Minibinder variants against an alphaproteobacterial acylphosphatase

Target, acylphosphatase from Alphaproteobacteria: MKSVHVIISGRVQGVWFRAWTQKKAMALGLTGWVKNRPDGKVEALFSGPTDQVETMLKNCQKGPPLARVDSIEQSPADAPESSEFSLLRPD

Starting minibinder, 88 residues: SRDIEELEIILFMLKKLLSEGEEDAEELHNVLENIREIVKDKKKFVKRINSLIKIFESKPFDEFSKSDLRYQYGITIELVKEILKEMQ

Predicted starting complex, target first:
């Protein structure tokens, strides 16, 4: 089991990144969330089996068709309390 | 070209979301910013896009009614069609 917090930079807003992320994460059986940041980045938490979290991170390097992912910052995180994968609104 | 292909994907998604009732103010604002970057060398379209973006900066995203958003999606769809016509 692995829980990872990520900050995704590039052309990642206005390209339906969050919906794409939710779909991919749910297909891998992951829990967590994804949201847009005010600085133009996408922020997410991925939690689940280590192999599936690593697969999700590889998927995020490409993103949806309109995305250009320039970098992904990763850090360890606590597991979420929910068993869902949620789209969050920015704070 | 790549720009035309990206605009065609944007047009498809805007039409789909409007028909499904899935309008979102934050998404449209961000989509408008992306269209502006694609057409940054076409000043008349940049000026029109800036006017549309300003509408979404006038109040919080959650204060836009469904009818407001449906109207703005329609305006943006027609704008993208006009851009594509000029580029083709």
């Amino acid at each position: 089991m692995k829980s990872v917090h990520v900050i995704i930079s590039g052309r990642v807003q206005g390209v339906w990144f969050r919906a794409w992320t939710q779909k991919k994460a749910m297909a891998l059986g992951l829990t967590g969330w994804v949201k847009n940041r005010p600085d133009g980045k996408v922020e997410a938490l991925f939690s689940g089996p280590t192999d599936q979290v690593e697969t999700m991170l590889k998927n995020c390097q490409k993103g949806p068709p309109l995305a250009r992912v320039d970098s992904i910052e990763q850090s360890p995180a606590d597991a979420p309390e929910s068993s869902e994968f949620s789209l969050l609104r920015p704070d | 070209s790549r720009d035309i292909e990206e605009l065609e994907i944007i047009l498809f998604m805007l039409k789909k979301l409007l028909s499904e009732g899935e309008e979102d103010a934050e998404e449209l604002h961000n989509v408008l910013e992306n269209i502006r970057e694609i057409v940054k060398d076409k000043k008349k379209f940049v000026k029109r896009i800036n006017s549309l973006i300003k509408i979404f900066e006038s109040k919080p995203f959650d204060e836009f009614s469904k009818s407001d958003l449906r109207y703005q999606y329609g305006i943006t769809i027609e704008l993208v069609k006009e851009i594509l016509k000029e580029m083709q």

The site on the target includes loop residues Q13, G14, W16, L66 and P90, strand residues R11 and N36, and R18 in a helix. The binder meets it with helices 1 and 2. All structures and effects here come from comparing computed predictions, not from measurement. Each mutant is made from the incumbent, the best design so far, and judged against it.

1. E to N at position 26 changes a helix 2 glutamate that forms a salt bridge with target R18, hydrogen bonds to N36 and rests against P90. The change is likely very detrimental to binding, and the starting design remains the incumbent. The mutant has no reliable placement on the target. Asparagine is shorter and uncharged, so it probably cannot replace the pairing with R18.

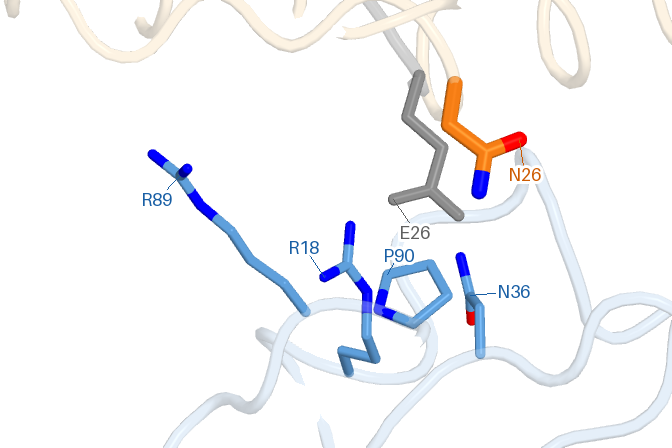
E to N at position 26, with the old side chain in gray, the new one in orange, and target R18, N36, R89 and P90 in blue. Dashes in these pictures mark polar contacts in a single prediction; the text goes by what most predictions agree on, which may be fewer bonds.

2. V to Y at position 31 changes a helix 2 residue lying against target G14 and W16. This mutant looks like a far worse binder than the incumbent in the prediction. Its bound arrangement is uncertain, but a tyrosine ring may be too large to fit so close to the target loop.

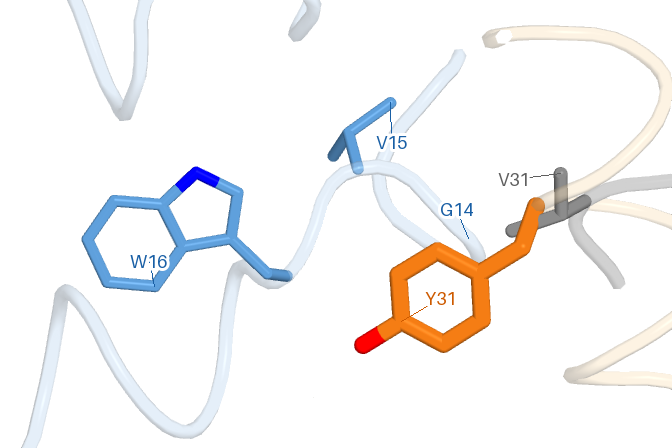
V to Y at position 31, with target G14, V15 and W16.

3. N to D at position 34 changes a helix 2 amide that hydrogen bonds to the backbone of target Q13 and G14. This form is predicted to grip the target far less tightly, and no dependable complex emerges. Aspartate has nearly the same shape, but its charged side chain cannot donate a hydrogen bond, which this backbone may require.

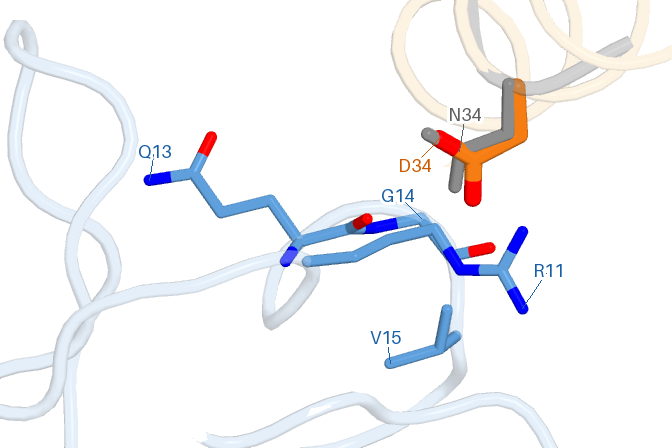
N to D at position 34, laid onto the earlier design's pose, with target R11, Q13, G14 and V15.

4. M to F at position 13 changes a helix 1 residue that leans on target W16. The predicted verdict is destabilizing for binding. The new contacts cannot be assigned with confidence, though a bulky, rigid phenyl ring may fit less easily than flexible methionine.

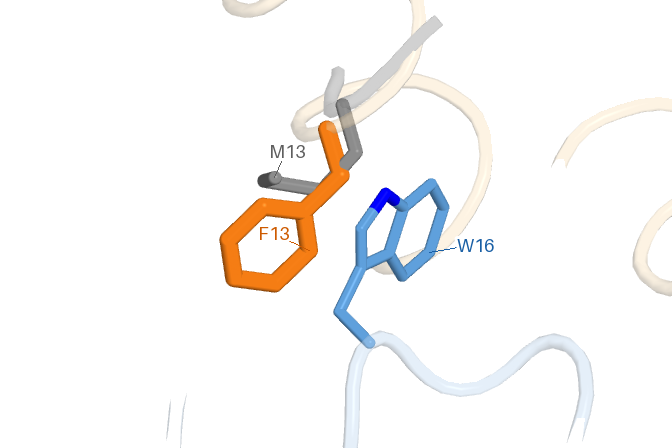
M to F at position 13, with target W16.

5. D to N at position 24 changes a binder loop residue with no consistent target contact. With asparagine in place, predicted binding is weaker than for the incumbent, and the pose is uncertain. Contacts do not explain this, although losing negative charge near an arginine-rich surface could matter.

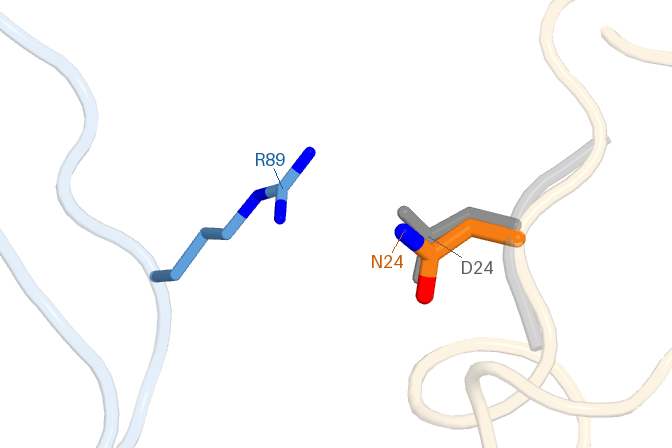
D to N at position 24, with target R89.

6. I to F at position 10 changes a helix 1 residue that only grazes target W16 and L66. The change is likely very beneficial for binding, and this mutant becomes the incumbent. F10 packs against both residues, suggesting that the ring fills hydrophobic space that isoleucine leaves open. The gain comes even though binder E26 loses its contacts with target R18 and P90, apart from a light touch on the proline.

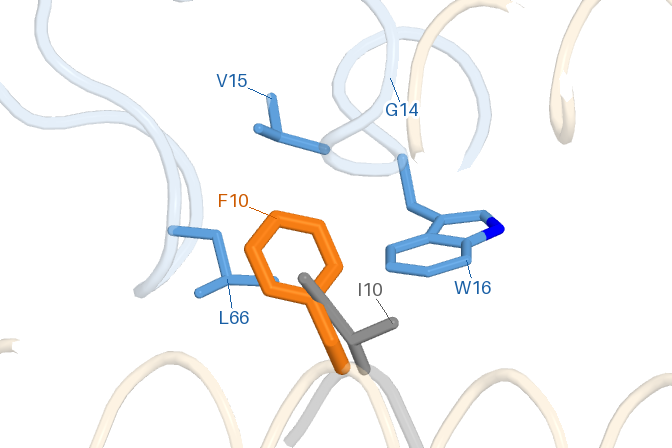
I to F at position 10, with target G14, V15, W16 and L66.

7. E to R at position 6 changes a helix 1 residue that forms a salt bridge with target R11 and lies against L66. The modelled mutant looks like a much worse binder than the incumbent. It finds no convincing pose, plausibly because the reversed charge turns attraction to R11 into repulsion.

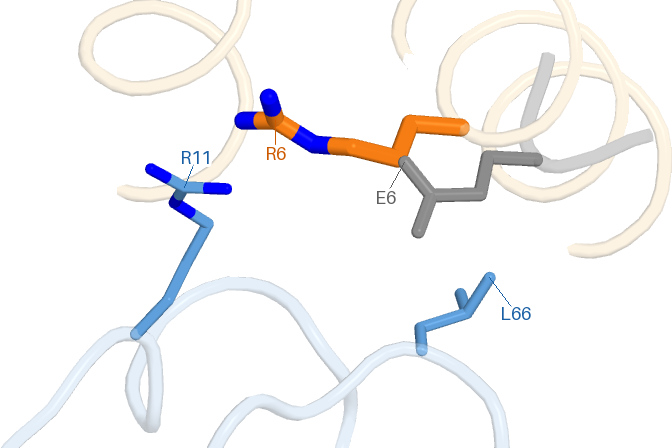
E to R at position 6, with target R11 and L66.

8. M to V at position 13 replaces the methionine resting on target W16. This form is expected to hold the target far less tightly, and its placement is unresolved. Valine is short and branches at the beta carbon, next to the backbone, which may impair both the packing and the helix.

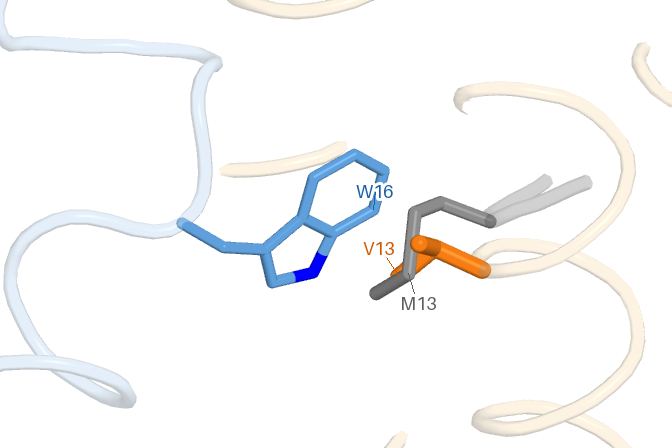
M to V at position 13, with target W16.

9. H to K at position 29 changes a helix 2 residue that makes no lasting contact with the target. The computed verdict is neutral for binding, so the incumbent stays. K29 also stays clear of the target, which probably explains the tolerance. Binder E26 regains its packing against target P90, with no evident benefit.

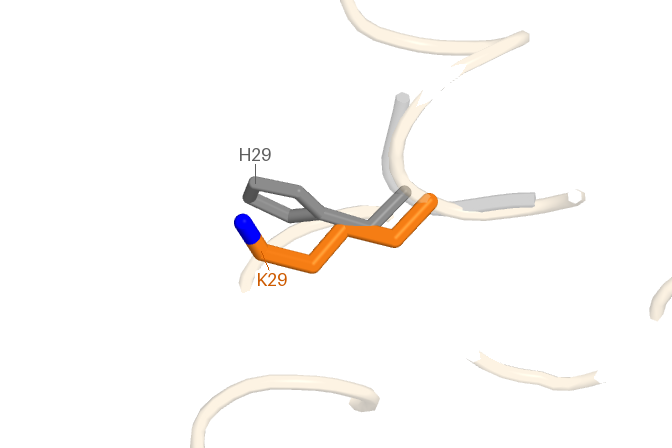
H to K at position 29, with no target residue close enough to draw.

10. E to Y at position 6 replaces the glutamate that pairs with target R11 and touches L66. With tyrosine in place, predicted binding is far weaker than for the incumbent, with no trustworthy pose. Since a neutral ring and a positive side chain both fare badly, the negative charge itself seems important.

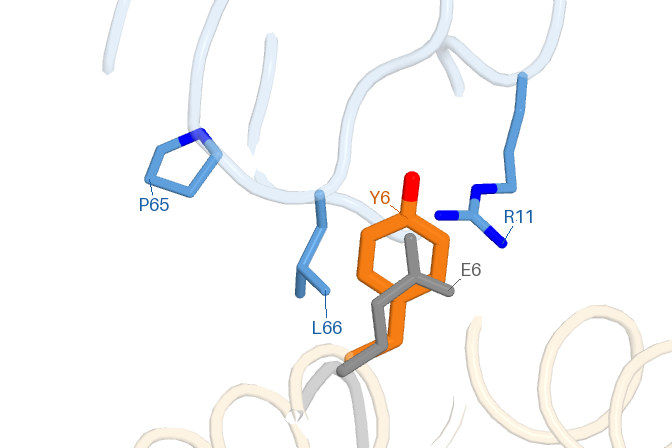
E to Y at position 6, laid onto the earlier design's pose, with target R11, P65 and L66.

11. M to I at position 13 exchanges the methionine beside target W16 for a hydrophobic residue of similar size. Relative to the incumbent, the change is likely very detrimental to binding. I13 still lies against W16, so the contacts alone give no explanation. Isoleucine shares valine's beta branch, which points to shape as the problem.

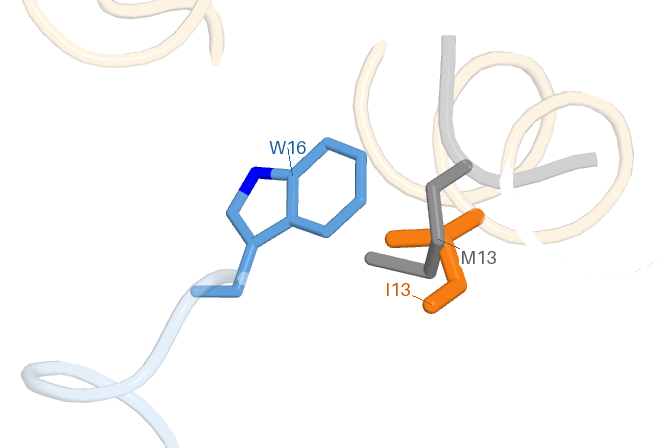
M to I at position 13, with target W16.

12. E to Q at position 26 changes a glutamate that, in this incumbent, only brushes target N36 and P90. The mutant is predicted to be a worse binder than the incumbent. Q26 keeps just a faint contact with P90. Glutamine preserves the length, so the cost may lie in lost attraction to the target's nearby positive charge.

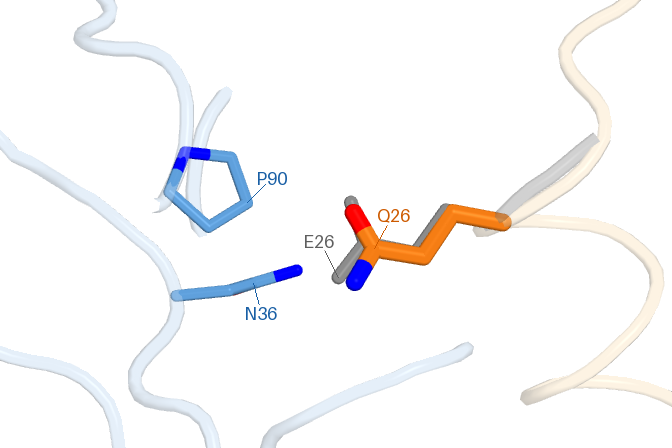
E to Q at position 26, with target N36 and P90.

13. M to H at position 13 puts an imidazole ring where methionine meets target W16. This form is predicted to grip about as tightly as the incumbent, and it is not carried forward. H13 maintains the W16 contact, perhaps because it is smaller than phenylalanine and has no beta branch.

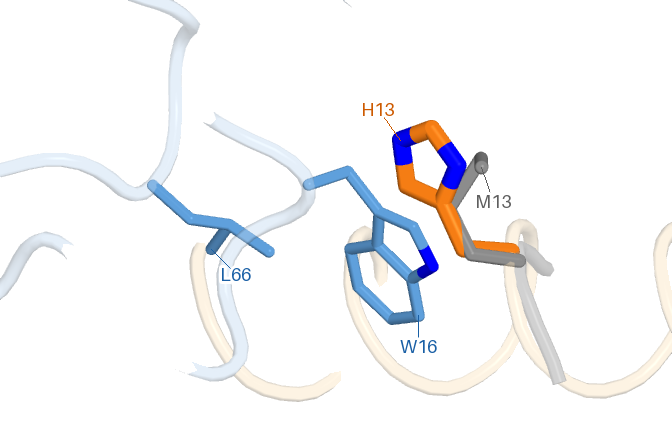
M to H at position 13, with target W16 and L66.

14. L to T at position 17 changes a helix 1 residue packed against target W16. The predicted verdict is stabilizing for binding, and the mutant, carrying F10 and T17, becomes the incumbent. T17 hydrogen bonds to W16. Binder L14 now also packs against W16, and binder D24 and E26 gain salt bridges to target R18. The smaller, polar side chain may let the whole interface settle into a better fit.

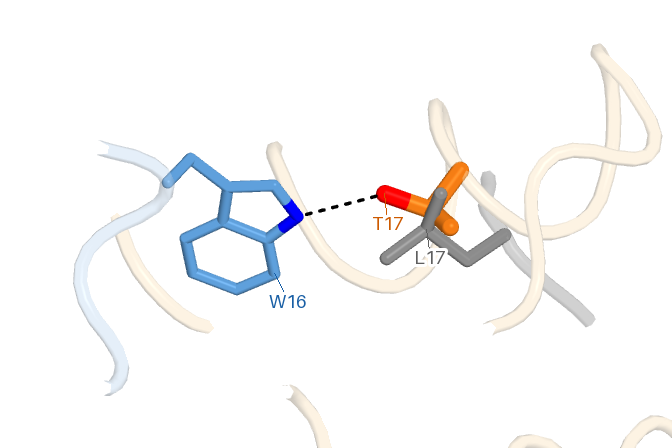
L to T at position 17, with target W16.

15. M to N at position 13 replaces the methionine on target W16 with a small amide. With this change, expected binding is about the same as for the incumbent, which keeps M13. N13 still contacts W16, suggesting that shape matters more here than hydrophobicity.

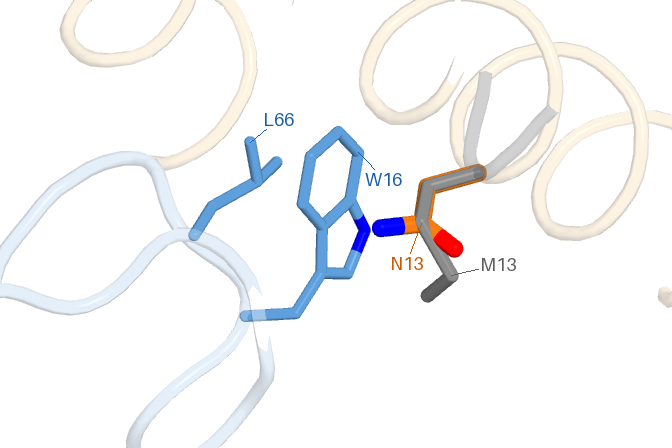
M to N at position 13, with target W16 and L66.

16. E to M at position 26 changes a glutamate that now pairs with target R18, hydrogen bonds to N36 and packs against N36 and P90. The change is likely very harmful to binding. M26 keeps the packing but loses both polar interactions, the probable cause of the drop. A new contact between binder E27 and target G14 does not compensate.

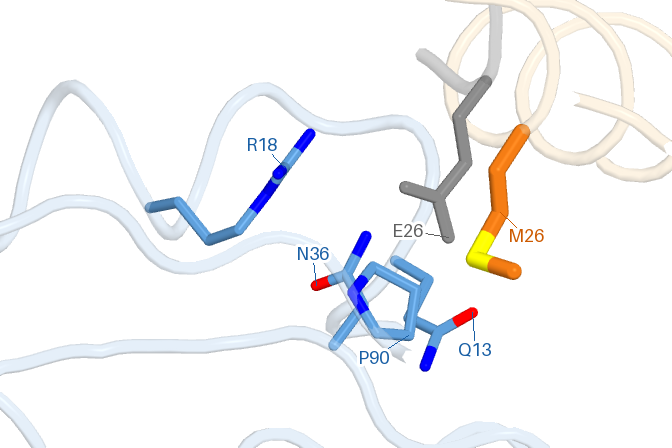
E to M at position 26, with target Q13, R18, N36 and P90.

17. E to Y at position 26 replaces the same glutamate, in contact with target R18, N36 and P90. As modelled, the mutant looks like a worse binder than the incumbent. Y26 lies against N36 and P90 and hydrogen bonds to target Q13, but cannot form the salt bridge. Binder D24 also loses its bridge to R18, while binder E27 gains a hydrogen bond to target W16 and loses those to the G14 and V15 backbone. The new bonds seem to repay only part of the loss.

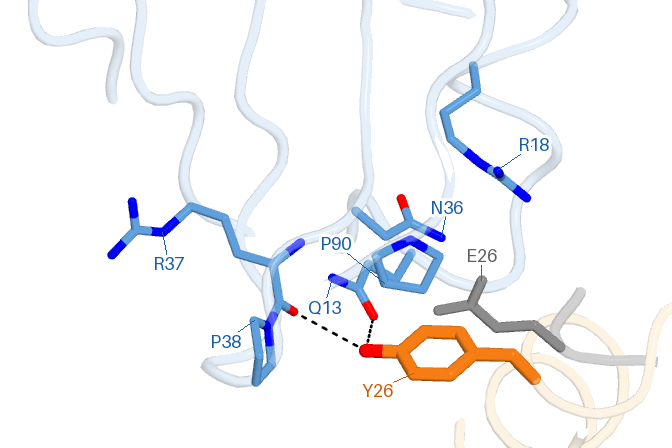
E to Y at position 26, with target Q13, R18, N36, R37, P38 and P90.

18. R to Y at position 2 changes a helix 1 arginine that sits near the like charge of target R68. This form is predicted to grip the target far less tightly. Y2 has no consistent target contact, and binder D24 loses its salt bridge to target R18. Removing a repulsion might be expected to help, and the local contacts do not explain so large a loss.

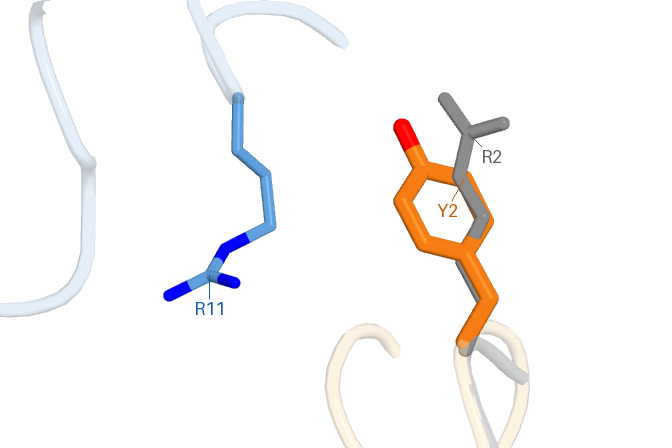
R to Y at position 2, with the old binder laid onto the new pose and target R11 drawn.

19. T to S at position 17 removes a methyl group from the residue that hydrogen bonds to target W16. The computed verdict is neutral for binding, and the incumbent keeps T17. S17 makes the same bond, so a small side chain with a hydroxyl appears sufficient.

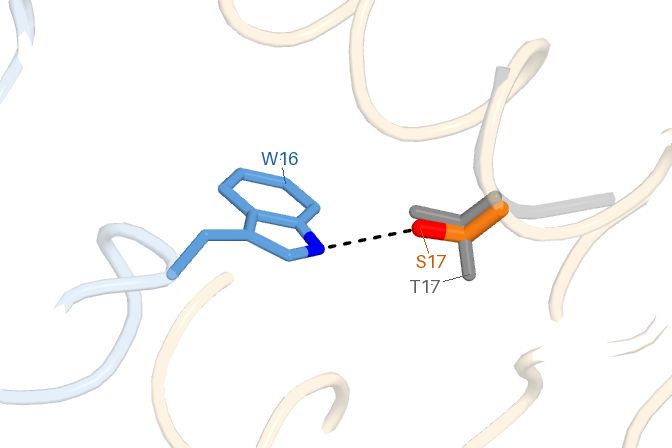
T to S at position 17, with target W16.

The best design overall is mutant 14, which carries I to F at position 10 and L to T at position 17. Its predicted binding is far better than that of the start, and its interface is modelled with confidence.

Final sequence: SRDIEELEIFLFMLKKTLSEGEEDAEELHNVLENIREIVKDKKKFVKRINSLIKIFESKPFDEFSKSDLRYQYGITIELVKEILKEMQ

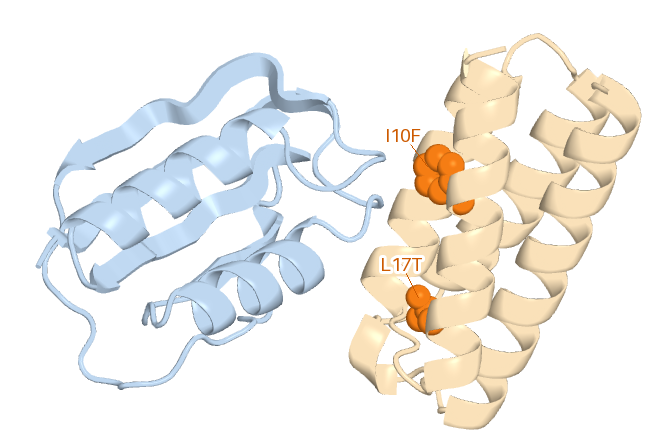
The final complex, with the target in pale blue, the binder in pale orange and the side chains that differ from the start as orange spheres.

The predictions favor a binder that surrounds target W16 and offers acidic side chains to the arginines around the site. On helix 1, this means phenylalanine at position 10 against target W16 and L66, and threonine or serine at 17 to hydrogen bond to W16. Binder I9 and L14 add packing, though neither is varied. Position 13 accepts methionine, histidine or asparagine, while phenylalanine and especially the beta-branched valine and isoleucine are disfavored.

For charge pairing, the predictions favor glutamate at binder position 6, facing target R11 and R68, and aspartate at 24 and glutamate at 26, facing target R18. Every replacement tried at these positions weakens predicted binding, even where packing survives.

Along the target loop from Q13 to W16, the favored binder keeps a compact valine at 31 and asparagine at 34, with the unvaried E27 and N30 adding hydrogen bonds. Position 29 tolerates lysine. The predictions argue against tyrosine at 31, aspartate at 34 and, for reasons that remain unclear, tyrosine in place of arginine at 2.